Antibody recognition of a JAB domain-containing protein from Clostridium

A surface that mixes oily and charged side chains poses a double problem: a binder must cover the former without stripping the latter of water and leaving them unpaired. On this JAB domain-containing protein from Clostridium, the site is a helix bearing both leucines and glutamates, with neighbouring loops and the C-terminal tail. The binder is an antibody Fv with a heavy chain (HC) and a light chain (LC), each numbered sequentially. All structures and binding outcomes here come from computer prediction, not experiment.

Target sequence: MTYKYIKPFYVNFDKEILVAITLDSKNYVTSISIVSIGTINTLHTTPVEVFKTAIITNSISILLVHNHPSGDPTPSKTDIEETLRFVESGELLGIKLLDHIILGDNTFFSFKKNNII

Starting Fv: VH: EVQLQESGTELVKPGASVKISCKASGYTFTSNVMHWVKQRPEQGLEWIGYILPTDDLTKYNEKFKVKATLTADQSSSTAYMQLNSLTSEDSAVYFCKRIVQTEKIKTYWGQGTTLTVSS VL: DIELTQSPSSLSASLGGKVTITCKASQDIENVLGWYQHKPGKGPRLLIHYGDTLEPGIPSRFRGSGSGRDYSFSISNLEGGDIATYYCLQVKSGPTFGGGTKLEIK

The predicted pose of the binder on its target:
Amino acid sequence: MTYKYIKPFYVNFDKEILVAITLDSKNYVTSISIVSIGTINTLHTTPVEVFKTAIITNSISILLVHNHPSGDPTPSKTDIEETLRFVESGELLGIKLLDHIILGDNTFFSFKKNNII
Amino acid sequence: EVQLQESGTELVKPGASVKISCKASGYTFTSNVMHWVKQRPEQGLEWIGYILPTDDLTKYNEKFKVKATLTADQSSSTAYMQLNSLTSEDSAVYFCKRIVQTEKIKTYWGQGTTLTVSS
Amino acid sequence: DIELTQSPSSLSASLGGKVTITCKASQDIENVLGWYQHKPGKGPRLLIHYGDTLEPGIPSRFRGSGSGRDYSFSISNLEGGDIATYYCLQVKSGPTFGGGTKLEIK
Repeated sequence: MTYKYIKPFYVNFDKEILVAITLDSKNYVTSISIVSIGTINTLHTTPVEVFKTAIITNSISILLVHNHPSGDPTPSKTDIEETLRFVESGELLGIKLLDHIILGDNTFFSFKKNNII
Repeated sequence: EVQLQESGTELVKPGASVKISCKASGYTFTSNVMHWVKQRPEQGLEWIGYILPTDDLTKYNEKFKVKATLTADQSSSTAYMQLNSLTSEDSAVYFCKRIVQTEKIKTYWGQGTTLTVSS
Repeated sequence: DIELTQSPSSLSASLGGKVTITCKASQDIENVLGWYQHKPGKGPRLLIHYGDTLEPGIPSRFRGSGSGRDYSFSISNLEGGDIATYYCLQVKSGPTFGGGTKLEIK
């Protein structure tokens, strides 16, 4: 159900699109924003760019979502390293990274469910 | 309660190797990375690297890439750091460190392992 | 790697006084910087995150400020319990600590 709801959010999936969903202390969504288009590493995504809407809205947590155009949601080494960097940055920003979800063809990978974070 | 328990003080000779342990309890060991940090008097703190226990993914500070090898054993909830070809410059206190994201974000540190390399 | 140049390396000050420690980054770290207190026999303790935000339970006499590459940390109304080594830490790109500042109180 949640996967099907998120999938239409990615209208044109021939590129990677990173989306940040920010939440307040009651876990209500405070914003949804596109952080980058293209691979996370290729765009030199910074912690501030990932967390900025959460900082501005005084949100306490974020959820990250991006897609793999190949249809395979398996994280690359770069996906893992950047996600771990965002957890570290979240500590120093006071913002929890709840999960990072990678969307594939009717499938997904959750960093939280796979105990990476 | 989250605890990181490191191995005890080590006295070793130059040229030897040592393996320092960090046993985690009170938290899911595989969630997030375990960091290692070196502290020398007058030199401050230096980040050595991390290991992600779920798939043994490591990342090293280039300064330590040859010196240190990080491993983890999920069955014992223990992270290890092996230091090779020891010299007096390796004499330091070594900490393991972990961020735990539960209701709050909190960082936990081991008590430190003192390594003395002397002839 | 991003280098942090922390100054001074040591300080000596009087009870009730004020000290200031600076941390300069080799590039813009966008406030992804914390200040730690480290006492012998204990692990480091995070005092301040996001350059200027106090951790819960930390007294307001500890203060952080700065932006970009230049950050400051101050302690006012010094107490004996403030004797420690203080570090800045950035995690924008790989963790890097400052060199530390050893605080002594006369």

In the starting model, HC loops meet target I80, L84, E88 and E91, while the LC gathers around target S89, L92 and L93. Each trial mutates the current lead, initially this Fv, and is compared with it.

Trial 1. HC Q101E comes with LC E30L. The glutamine, in CDR-H3, rests against target V87 and K96 and hydrogen-bonds to the L97 backbone; the glutamate, in CDR-L1, touches target V48. Predicted binding is much weaker, and the pair is dropped. No reliable pose emerges. Glutamate lacks the amide hydrogens that may serve the backbone bond, but either mutation could be responsible.

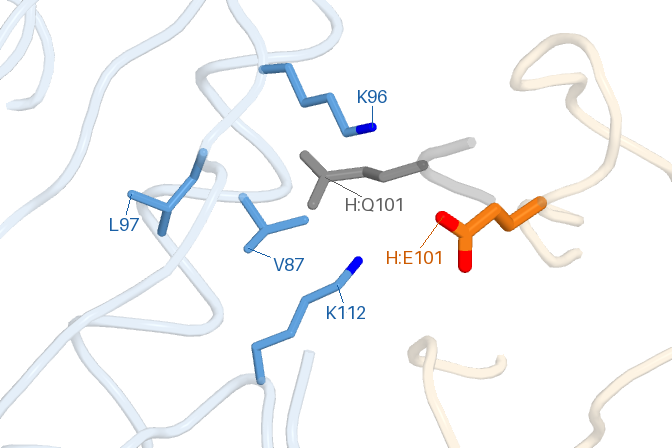
HC Q101E overlaid on the earlier pose near target V87, K96, L97 and K112, with the old side chain gray, the new one orange and target residues blue. Dashes in these pictures mark polar contacts in a single prediction; the text counts only contacts that most of the models share.

Trial 2. In HC T30S/Q101I, the threonine only grazes target N115, and the glutamine again starts from its contacts with target V87, K96 and L97. The modelled interface deteriorates sharply, so the starting Fv stays. The complex cannot be placed with confidence. Isoleucine also cannot donate a side-chain hydrogen bond, which strengthens the suspicion that the amide matters, although neither substitution is tested alone.

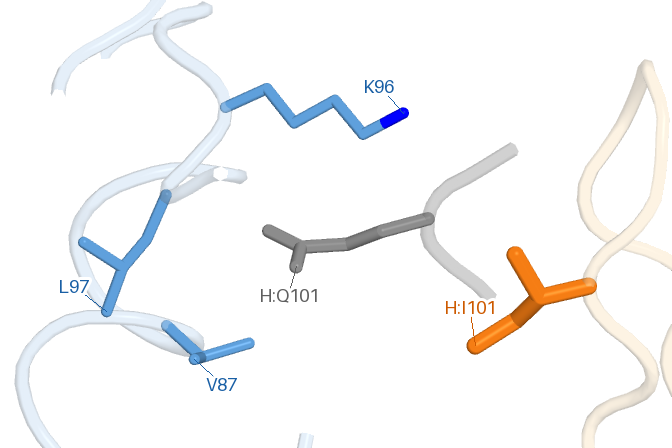
HC Q101I overlaid on the earlier pose beside target V87, K96 and L97.

Trial 3. LC L33F enlarges a CDR-L1 residue that scarcely reaches target L92. Predicted binding is improved, and this variant becomes the current lead. The phenylalanine is equally remote. Elsewhere, HC I99 gains target V87 and LC L46 gains target E91, while HC L52 leaves target L84 and LC K92 stops packing against target T46 and P47. The benefit is probably indirect, perhaps through the seating of the loop.

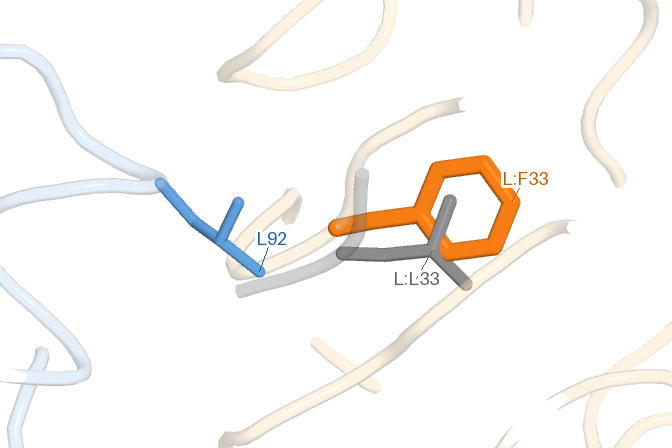
LC L33F and target L92.

Trial 4. HC T107S is combined with LC H49Y. The CDR-H3 threonine hydrogen-bonds to target E91, and the framework histidine lies against target L92 and G94. The modelled interface improves, and both mutations are kept. Serine retains the bond to E91 and adds one involving backbone, while tyrosine extends its cover to target L93. HC I105 gains target G90, although HC K97 loses a salt bridge to target E88. A small hydroxyl beside a carboxylate and a larger ring over leucines are both plausible contributors.

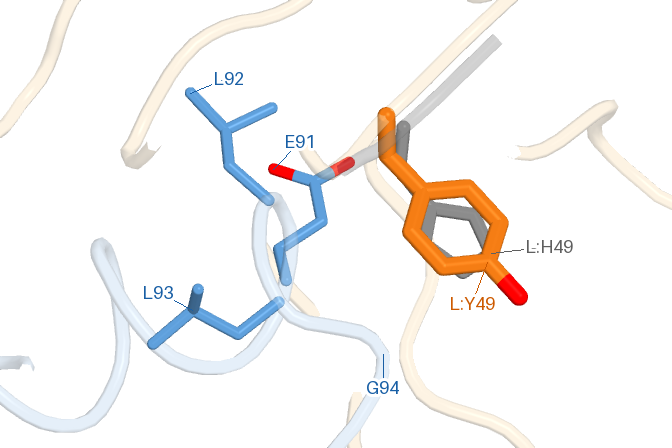
LC H49Y with target E91, L92, L93 and G94.

Trial 5. HC K97N and LC E30I replace a lysine at the fringe of target E91 and the glutamate touching target V48. Predicted binding is greatly reduced, and neither is retained. There is no dependable pose to inspect. Removing a positive charge near the acidic helix could be costly. However, this is also the second hydrophobic replacement of LC E30 in a much poorer variant, so the cause remains open.

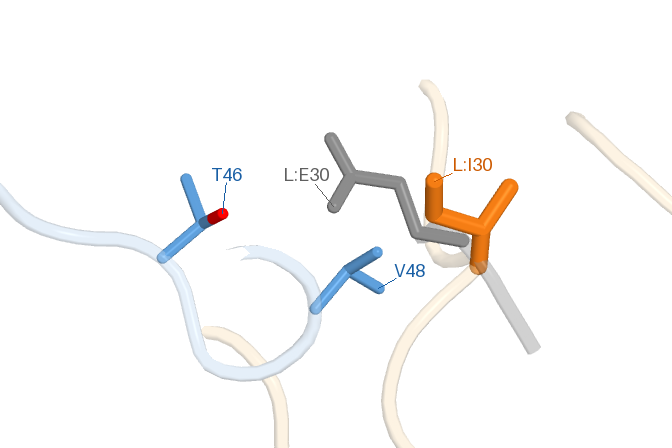
LC E30I overlaid on the earlier pose near target T46 and V48.

Trial 6. HC D55Y and LC K92L each remove a charge. The aspartate, in CDR-H2, just brushes target I80; the lysine, in CDR-L3, has a backbone-mediated hydrogen bond with target R85. Predicted binding is stronger, and both join the current lead. Tyrosine lies against target I80, F109 and I116 and hydrogen-bonds to N114, while leucine meets target P47. HC T30 and S31 gain bonds to the backbone of the target's tail, though HC H35 loses its bond to target E88. Both new side chains seem better matched to their nonpolar neighbours, but their contributions cannot be separated.

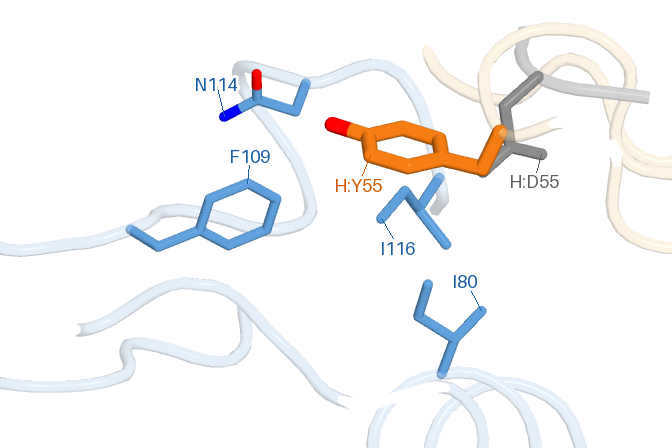
HC D55Y among target I80, F109, N114 and I116.

Trial 7. HC H35R changes the CDR-H1 histidine that rests on target E88. Predicted binding is reduced, and histidine stays. Arginine does form a salt bridge with E88 and a hydrogen bond to the target L84 backbone. Yet HC T30 loses its bond to target I117, and HC I105 loses target V87. Accommodating the long side chain may cost more than the ion pair returns.

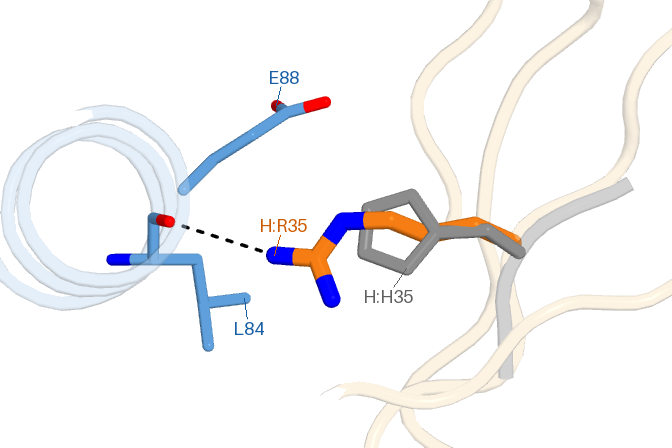
HC H35R with target L84 and E88.

Trial 8. LC G34V adds a branched side chain where glycine lies at the very edge of target L92. The modelled interface deteriorates badly, and the mutation is discarded. The pose shifts, and valine finds no lasting target contact. HC K97 gains a salt bridge to target E91, but HC K59 loses one to target E81 and HC Y55 loses its bond to target N114. The original arrangement may leave no room for a side chain here.

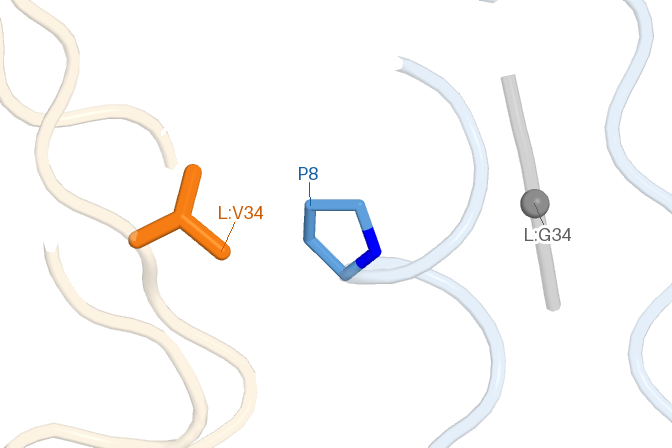
LC G34V and target P8, with the old binder overlaid on the new pose.

Trial 9. LC F33I revisits the residue that only skims target L92. Predicted binding is essentially unchanged, so phenylalanine remains. Isoleucine is just as peripheral. HC E103 gains a backbone hydrogen bond with target K96, while LC V32 and V91 lose their contacts with target S89. An aromatic ring appears unnecessary, and the contacts do not explain why phenylalanine outperforms the original leucine.

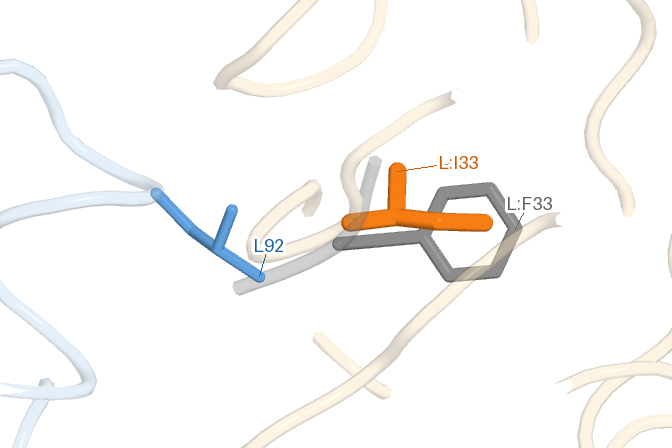
LC F33I and target L92.

Trial 10. HC Y50D and LC Y50N replace a tyrosine in each chain. The HC ring covers target L84; the LC residue covers target I55 and L93 and shares a backbone-to-backbone hydrogen bond with L92. Predicted binding is weaker, and both tyrosines stay. Aspartate gives up L84 and puts a negative charge near target E88. Asparagine keeps the backbone bond and L93 but no longer reaches I55. Repulsion and lost nonpolar cover may both contribute.

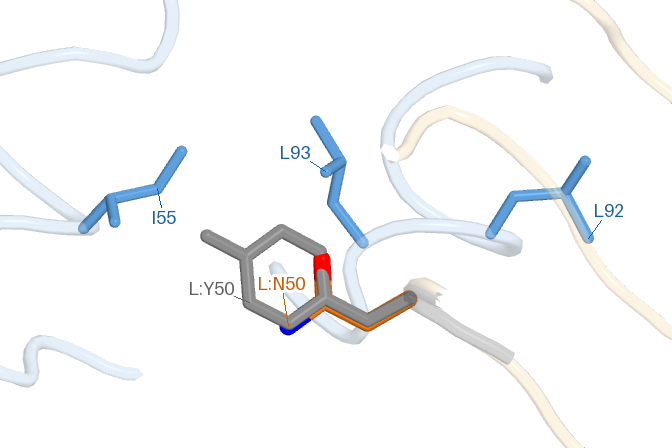
LC Y50N with target I55, L92 and L93.

Trial 11. HC N32D is paired with LC G34Y. The asparagine bonds to target N115 through the two backbones, and the glycine has only marginal contact with target L92. Predicted binding is far weaker, leaving the current lead in place. No credible pose results. Crowding at LC position 34 would agree with the valine result, although the new HC charge may also matter.

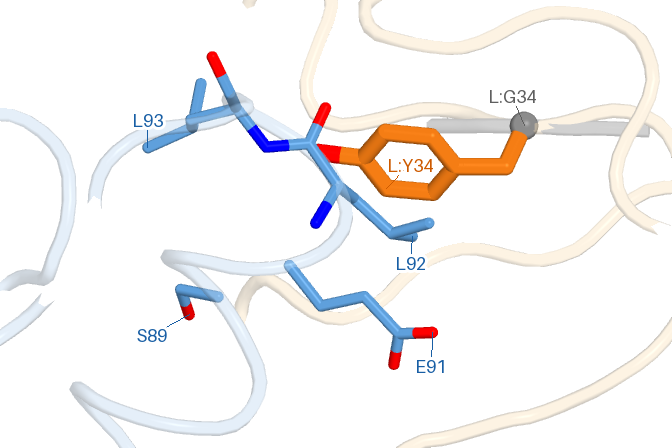
LC G34Y overlaid on the earlier pose near target S89, E91, L92 and L93.

Trial 12. HC T102Y and LC L92F introduce rings in place of a threonine with a backbone hydrogen bond to target K96 and a leucine touching target P47. Predicted binding is about the same, and neither is adopted. The K96 bond survives, as expected if it needs no particular side chain. Phenylalanine reaches target T46 as well as P47, while HC T30 loses its bond to target I117. Both positions appear to accept bulk, with no net gain from the pair.

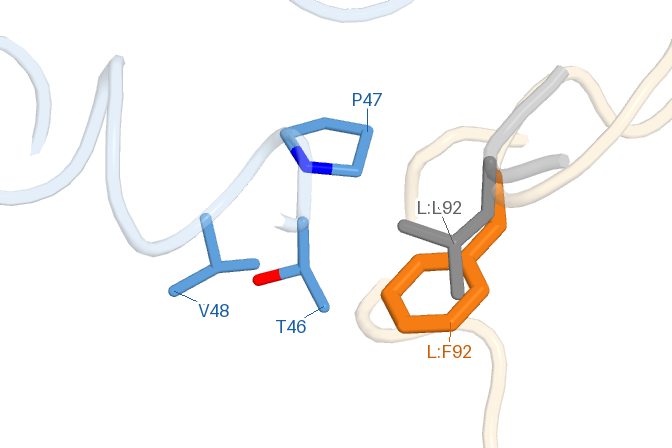
LC L92F with target T46, P47 and V48.

Trial 13. HC T54S accompanies LC V91D. The threonine has no persistent target contact, whereas the CDR-L3 valine sits against target E88 and L92 and makes a backbone hydrogen bond with S89. The modelled interface deteriorates severely, and the pair is set aside. The pose is too uncertain to read. Aspartate is the likelier cause, since it would bring a carboxylate between a glutamate and a leucine.

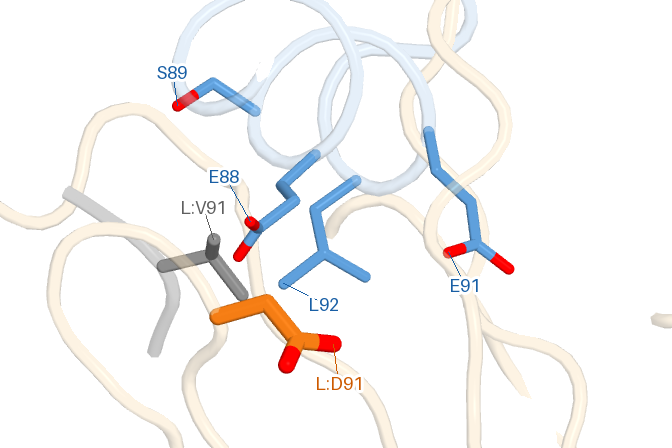
LC V91D overlaid on the earlier pose near target E88, S89, E91 and L92.

Trial 14. LC Q90W replaces a CDR-L3 glutamine that hardly meets target L92. Predicted binding is greatly reduced, so glutamine is retained. Tryptophan makes no stable target contact, and HC T30 and S31 lose their bonds to target I117 and I116. Losses on the other chain suggest that the bulky ring disturbs the loop or the seating of the whole Fv.

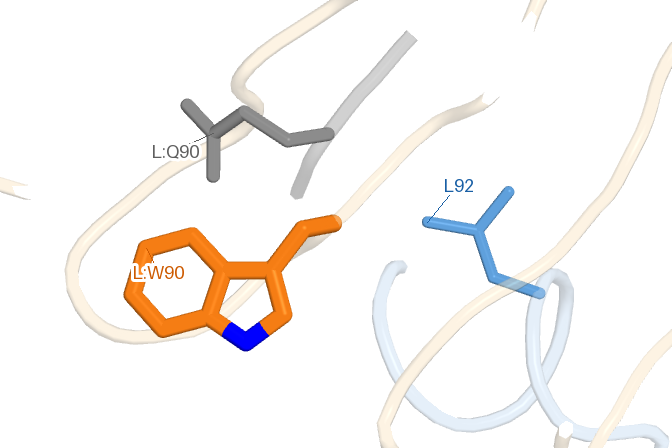
LC Q90W and target L92.

Trial 15. HC N32R/Y50F alters the asparagine bonded to the target N115 backbone and the tyrosine covering target L84. Predicted binding is weaker, and the current lead stands. Phenylalanine still covers L84, but arginine only grazes target N115 and I117, and the neighbouring HC T30 and S31 bonds to the tail disappear. This suggests a disturbed CDR-H1, though a cost from the missing tyrosine hydroxyl cannot be excluded.

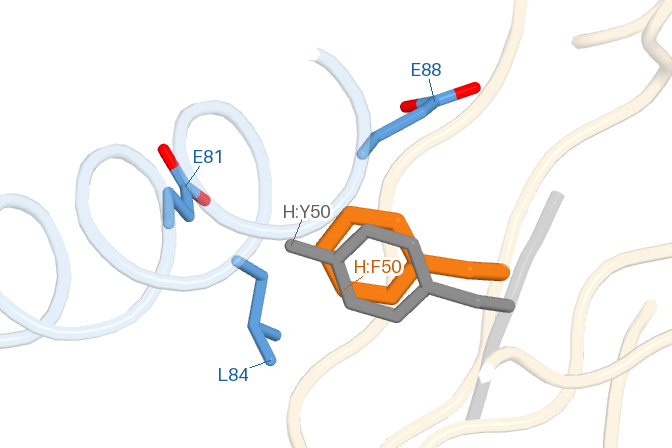
HC Y50F with target E81, L84 and E88.

Trial 16. HC S107D and LC L92F replace the serine hydrogen-bonded to target E91 and the leucine against target P47. The modelled interface deteriorates markedly, and neither is carried forward. No trustworthy pose is found. Because LC L92F is tolerated in trial 12, suspicion falls on aspartate, which would confront E91 with a like charge instead of a hydrogen-bond donor.

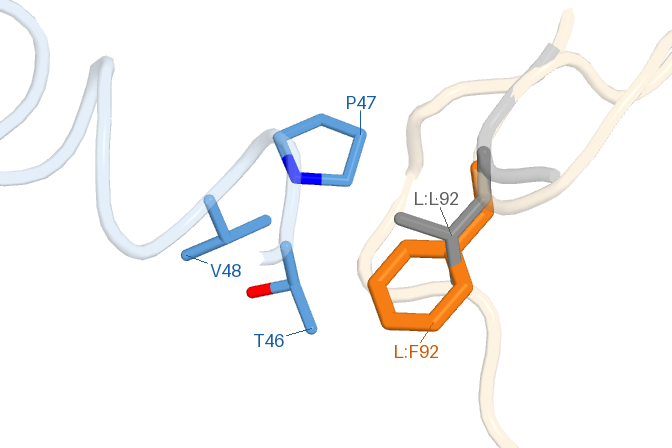
LC L92F with target T46, P47 and V48.

The best design overall comes from trial 6 and carries HC D55Y/T107S and LC L33F/H49Y/K92L. Its interface is modelled with confidence, and its predicted binding is much stronger than that of the starting Fv.

Final Fv: VH: EVQLQESGTELVKPGASVKISCKASGYTFTSNVMHWVKQRPEQGLEWIGYILPTYDLTKYNEKFKVKATLTADQSSSTAYMQLNSLTSEDSAVYFCKRIVQTEKIKSYWGQGTTLTVSS VL: DIELTQSPSSLSASLGGKVTITCKASQDIENVFGWYQHKPGKGPRLLIYYGDTLEPGIPSRFRGSGSGRDYSFSISNLEGGDIATYYCLQVLSGPTFGGGTKLEIK

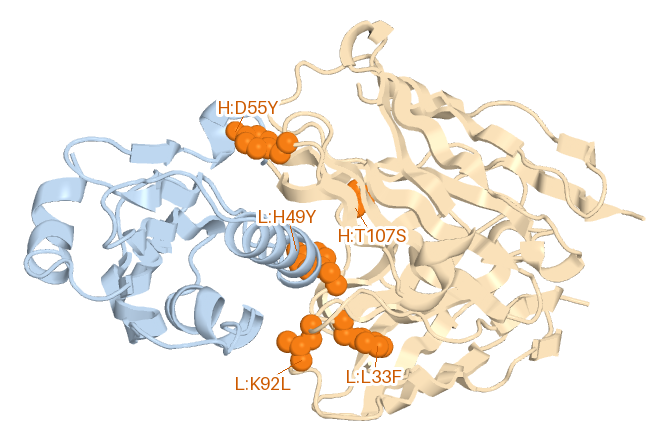
The final complex, with the target pale blue, the binder pale orange and side chains that differ from the start as orange spheres.

The predictions favor broad, uncharged cover over this target's nonpolar patches. Tyrosines at LC 49 and 50, with LC V91, surround target L92 and L93. HC Y50 covers target L84, HC Y55 spans target I80, F109 and I116, and a hydrophobic residue at LC 92 meets target P47. Polar groups are paired selectively: the small hydroxyl of HC S107 with target E91, HC K59 with target E81, the amide-bearing HC Q101 with the target L97 backbone, and HC T30, S31 and N32 with the backbone of the tail. Much of this evidence comes from paired mutations or modelled contacts alone.

The predictions disfavor variants that put aspartate near target E88 or E91, at HC 50, HC 107 or LC 91, and arginine at HC 35 despite its salt bridge. More tentatively, they favor leaving HC K97 and LC E30 in place. They also favor keeping LC G34 and Q90 free of added bulk, since these residues appear to support the fit while hardly touching the target.